# Fitting a nanobody to a plant disease resistance protein

A methionine sits on a short helix of our target, a disease resistance protein from the Solanoideae, with isoleucine and leucine for neighbours. This greasy patch is where our binder, a nanobody, is modelled to land.

Target sequence: MMVLLDSRLTEDPMPILGMLTNLRNLKFFRAYEGKEITCSDNSFSQLEILRLDCLENLERWHLATSAMPHIKGFAIHRCPKLKEIPERMKEVKITPFR

Starting nanobody: EVQLVESGGGLVQPGRSLTLSCAASGFTVSDYIMGWYRQAPGKQRELVAAIYDDLTYYIDSVRGRFTISRDNAKNSIYLQMNSLRPEDTALYYCARYVVSARRSYLGTYWGQGTQVTVSS

Predicted starting complex, target first:
């Protein structure tokens, strides 16, 4: 489980975090101040649960077809500028947000 | 002591190539996510490329032109930069990521940088 809490990163952390082959659970809370996140091909190979909270400036999420191949649960709260999540994520089972 | 020493920068004409090198000491490069960042005057530092295991990442503006590589025997990473453009002009930094899922930590060590200037 990795939780980025109040990190307020200015650079997209997803290209780096997506290289972590043992990362199964990821939660962001006020972790990133940018407008865009990118999940590249073959990234997040073992990720099962993703929670996004309070990414106030996030507008775009680019999710490659081969990213997050084992994703099982997703939650998103308080991301007011993100108009639409990637189509694949709409079909992922909603997990309790904690 | 962790040290990252970049080299290989210089002044080159558009369309030419450069190879940047980063010699690491105090740790083994294959154990970490390693990357190249750049910072142009008046701009924020941006990730250019990263490598870990057999995975690589590139930003769109350099994909197909730049290649990151690792030589474990020399404990070094490289950035091969082909088809250089004036917009590639920047101070280029080698970076080591420190990532701990258990401690929920993402941090970065930086080298001092090597300047790349692409101009006619």

All structures and binding effects here are computed, and only experiments could confirm them. Residues are numbered sequentially along each chain, without an antibody numbering scheme.

The methionine is target M19, and the binder's I33, A50, Y52 and L55 initially gather around it. Each variant is built on the best design so far, the baseline, and judged against it.

## CDR3 and its neighbours

The first variant is Y97P+S104T, and its predicted hold on the target is looser. In the baseline's CDR3 loop, Y97 rests against target I16, while S104 hydrogen-bonds to the backbone of target V3. The variant cannot be placed reliably, so neither swap can be singled out.

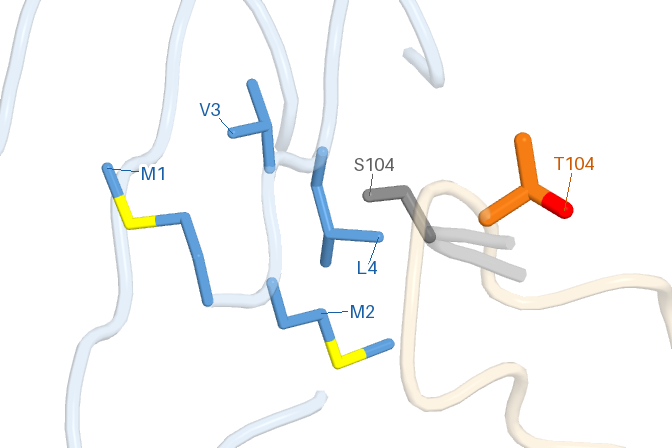
S104T overlaid on the baseline pose, with the old side chain in gray, the new one in orange and target M1, M2, V3 and L4 in blue. Throughout, dashed lines are the polar contacts of just the one model drawn; the text goes by what most predictions agree on, which may be fewer bonds.

Compared with the baseline, I51F+Y97D shows a large loss of predicted affinity. Binder I51 only grazes target M19, whereas Y97 covers target I16. No dependable pose emerges, though a charged aspartate would plausibly be a poor neighbour for that isoleucine.

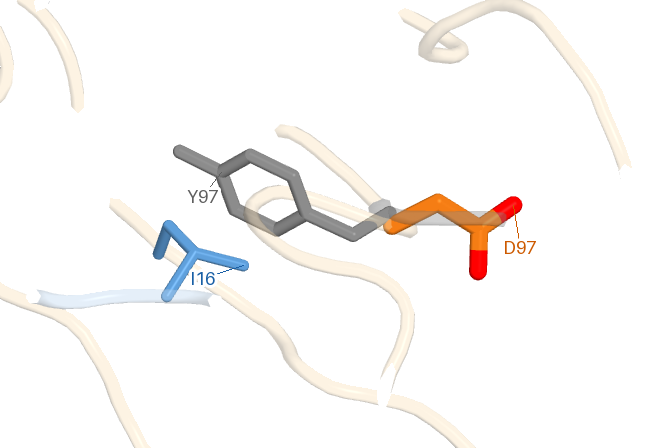
Y97D overlaid on the baseline pose, beside target I16.

For L106T, the computed verdict is strongly destabilizing for binding. The original leucine brushes target L9, P13, I16 and L17. The new arrangement is uncertain, but a shorter, more polar threonine probably serves this hydrophobic surface poorly.

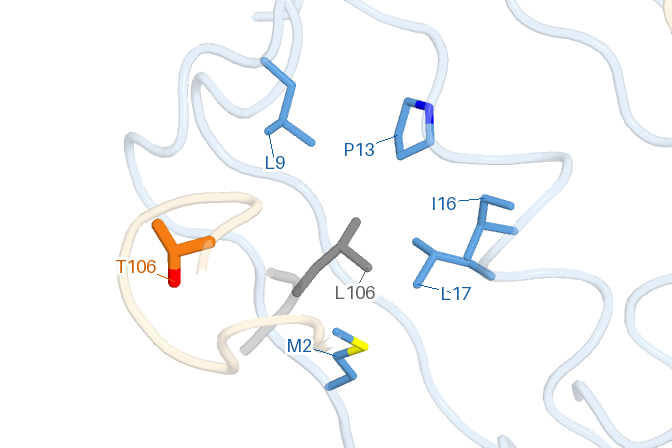
L106T overlaid on the baseline pose, with target M2, L9, P13, I16 and L17.

Y105R is predicted to leave the binder holding less tightly. The tyrosine makes only glancing contact with target M2, and the arginine variant has no trustworthy pose, so the contacts do not explain the loss.

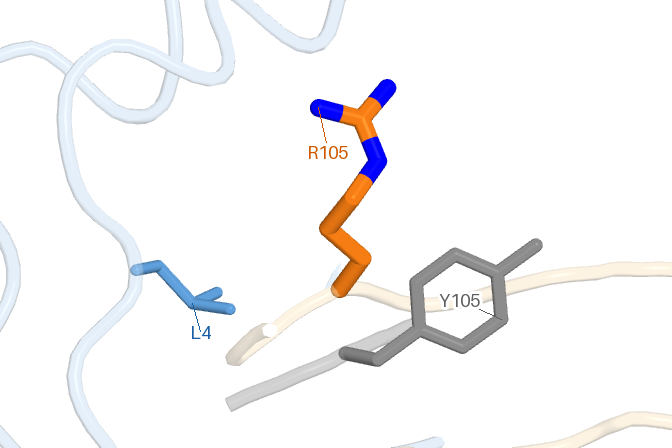
Y105R, shown with target L4.

One would expect L55Y+S104L to bind much more weakly than the baseline. Both swaps add bulk at existing contacts, where binder L55 meets target M19 and S104 meets target V3. Crowding is possible, but the variant's placement is unresolved. The starting design remains the baseline.

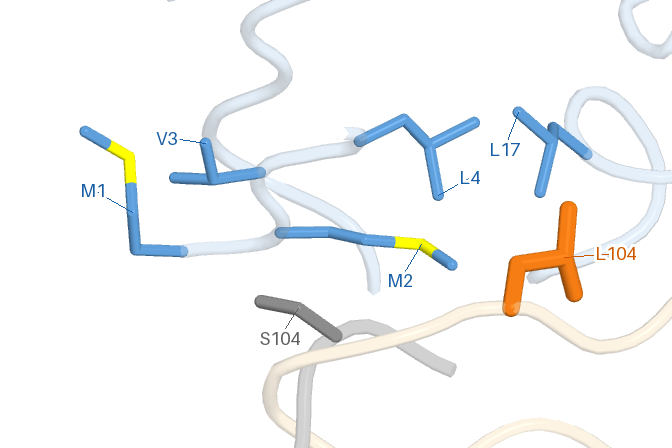
S104L overlaid on the baseline pose, with target M1, M2, V3, L4 and L17.

## Around the target helix and strand

With L55R+A101I, the modelled grip is tighter. In CDR2, R55 keeps the leucine's contact with target M19 and adds hydrogen bonds to the backbones of G18, M19 and N42. Arginine's long reach and hydrogen-bond donors suit exposed carbonyls.

In CDR3, A101 only skims the target, but I101 settles against its M1, L20, N22 and L23. Either swap could be responsible, and both enter the baseline.

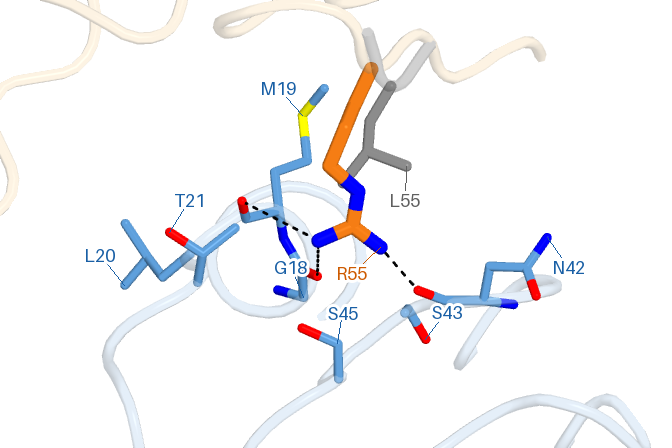
L55R among target residues including G18, M19 and N42.

Against this new baseline, Y52P+L106I loses predicted affinity. P52 still touches target M19, and I106 sits against target L4, I16 and L17 more closely than the leucine does. Elsewhere, M19 loses binder I33 and gains Y57. These contacts offer no clear explanation, although proline may strain CDR2.

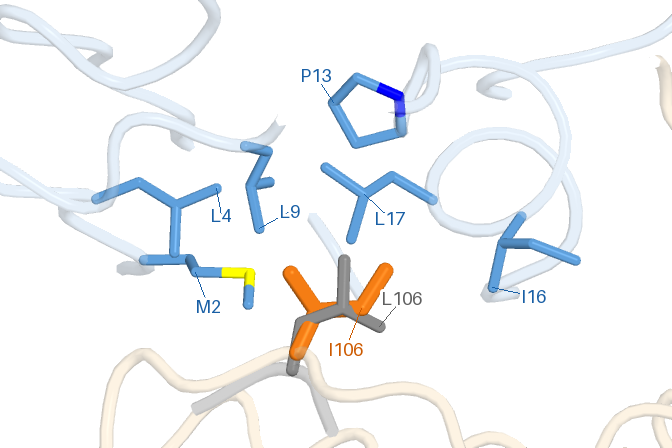
L106I with target residues including L4, I16 and L17.

I101S on its own is computed to destabilize binding. Serine gives up the isoleucine's packing against target L20, N22 and L23 and scarcely reaches M1. Binder V99 picks up target M2, apparently without compensating. This suggests that hydrophobic bulk at position 101 is useful, and I101 stays.

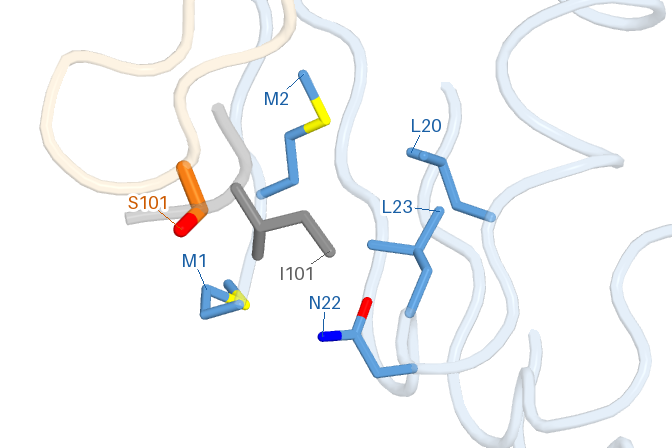
I101S with target M1, M2, L20, N22 and L23.

S104R is expected to leave the binder far less tightly attached. Serine's hydrogen bond and close fit with target V3 disappear, and arginine merely brushes V3, L4 and L5. A new hydrogen bond from binder R55 to target S45 does not rescue it. A small residue probably lets CDR3 lie close to this strand.

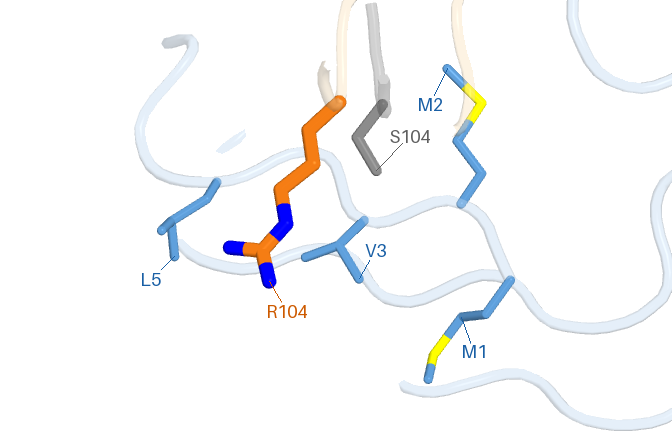
S104R with target M1, M2, V3 and L5.

One would expect R55K to bind about as tightly as the baseline. Lysine loses arginine's hydrogen bonds to target G18, M19 and N42, keeping only light contact, and binder I101 slips off target M1. Those bonds may therefore matter less than they appear to, with a long, positive side chain being enough. The baseline keeps R55.

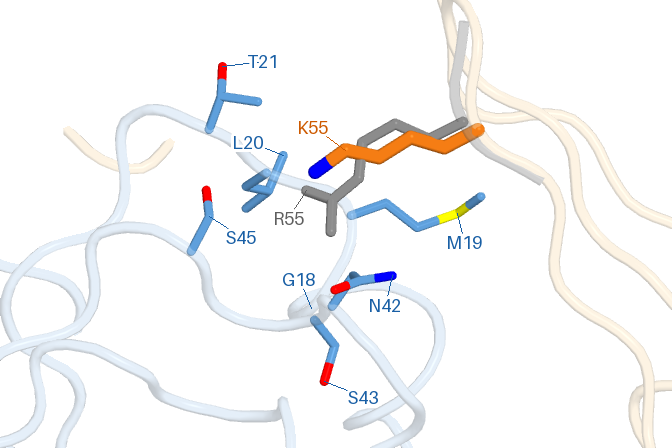
R55K with target residues including G18, M19, T21, N42 and S45.

## The M19 backbone and the surface around I16

Next comes Y52R+L106Y, and the predicted hold is tighter. R52 preserves the tyrosine's packing against target M19 and adds a hydrogen bond to its backbone. Y106 spreads across target L4, L9, P13, I16 and L17, where leucine makes only faint contact. A broad aromatic ring seems well matched to this nonpolar surface.

Binder I101 loses its contact with target M1 here too. Both swaps are carried forward, with their separate shares of the gain unknown.

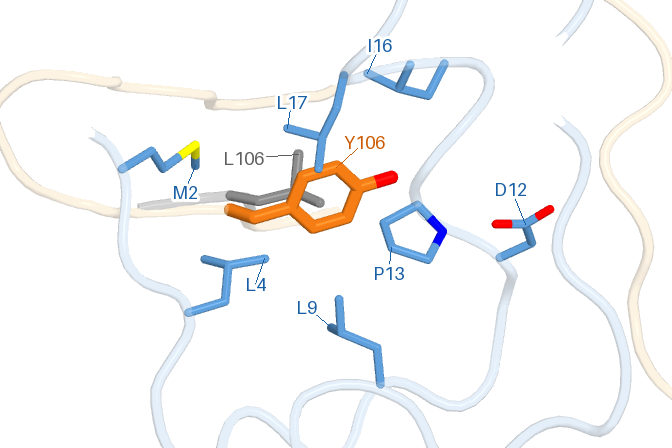
L106Y with target residues including L4, L9, P13, I16 and L17.

Relative to that baseline, G107K shows a gain in computed affinity. Neither glycine nor lysine touches the target consistently, so the contacts cannot account for it. Replacing a flexible glycine might steady CDR3, but that is conjecture. K107 joins the baseline.

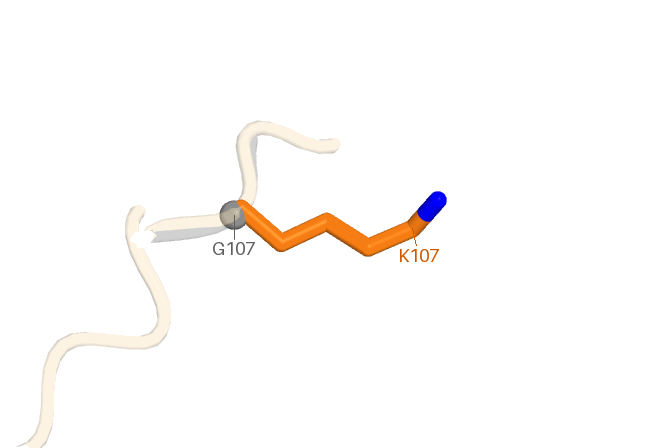
G107K, with no target residue near enough to be drawn.

For R52F+Y106I, the prediction is a strong destabilization of binding. F52 loses the backbone hydrogen bond to target M19 and hardly touches it. I106 keeps target L9 and I16 but gives up the ring's coverage of P13 and L17. Binder R55 gains contact with target T21, which seems small compensation for losses in both loops.

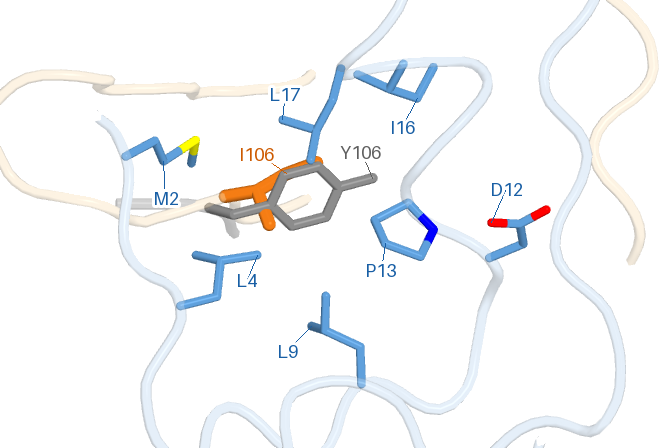
Y106I with target residues including L9, P13, I16 and L17.

R52F+Y105P is modelled as binding far less tightly. Phenylalanine again forfeits the hydrogen bond to target M19, while P105 loses the tyrosine's faint touch on target M2. Binder I101 also leaves target L20, although L47 gains target I16 and V99 gains target M2. Suspicion falls on the repeated R52F, but it is never tested alone, and proline could also distort CDR3.

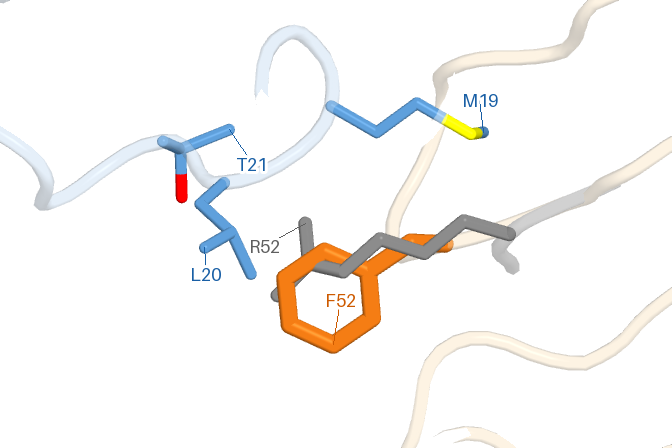
R52F with target M19, L20 and T21.

One would expect Y97H to bind more tightly than the baseline. Histidine keeps the tyrosine's contact with target I16, and the binder's framework residue L47 now presses against I16 too. The smaller ring may allow a closer fit while retaining a flat packing face, which the earlier proline and aspartate lack. H97 is carried forward.

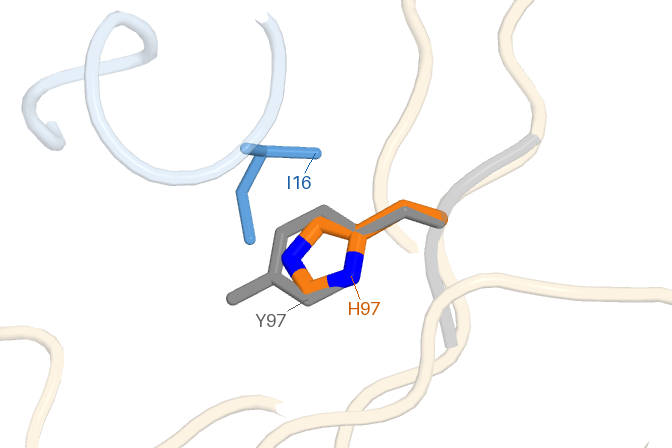
Y97H beside target I16.

With R55M+Y106E, the predicted grip is much looser. M55 lies against target M19 and T21 but lacks arginine's hydrogen bond to the N42 backbone. E106 only skims the surface that tyrosine covers. Elsewhere, binder A50 gains target M19 and Y37 loses target E11. A negative charge on a hydrophobic patch is a likely cost, though the two swaps cannot be separated. Neither is kept.

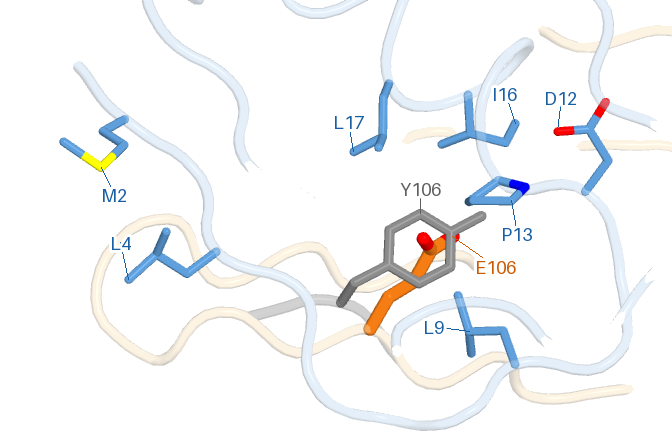
Y106E with target residues including L4, L9, P13, I16 and L17.

## The whole interface

The best design carries Y52R+L55R+Y97H+A101I+L106Y+G107K. It is predicted to bind far better than the starting nanobody, and its interface is modelled with confidence.

Final nanobody: EVQLVESGGGLVQPGRSLTLSCAASGFTVSDYIMGWYRQAPGKQRELVAAIRDDRTYYIDSVRGRFTISRDNAKNSIYLQMNSLRPEDTALYYCARHVVSIRRSYYKTYWGQGTQVTVSS

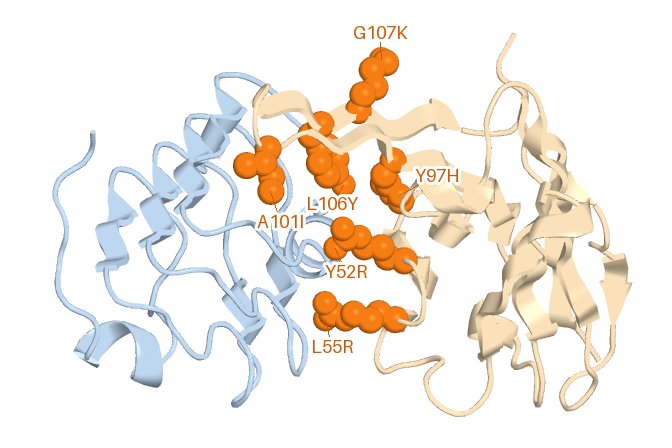
The final complex, with the target in pale blue, the binder in pale orange and the side chains that differ from the start as orange spheres.

The predictions favor a binder that covers the hydrophobic surface around the target helix. That means a broad aromatic at binder position 106 for target L4, L9, P13, I16 and L17, a compact ring at 97 for target I16, and a hydrophobic side chain at 101 for target L20 and L23. The binder's unchanged I33, L47, Y57 and V99 extend this cover, while its Y37, R45 and W110 surround target E11, with R45 forming a salt bridge.

At the edges, the predictions favor partners for the target's backbone. Arginine at binder position 52 both packs against and hydrogen-bonds to target M19, and a small serine at 104 does the same with target V3. Position 55 accepts arginine or lysine about equally, and lysine is preferred to glycine at 107 despite making no steady contact.

The clearest things to avoid are small polar residues at 101 or 106, and arginine at 104 or 105. Acidic residues at 97 or 106, phenylalanine at 52, and proline at 52, 97 or 105 also look unfavorable, although that evidence comes only from paired swaps.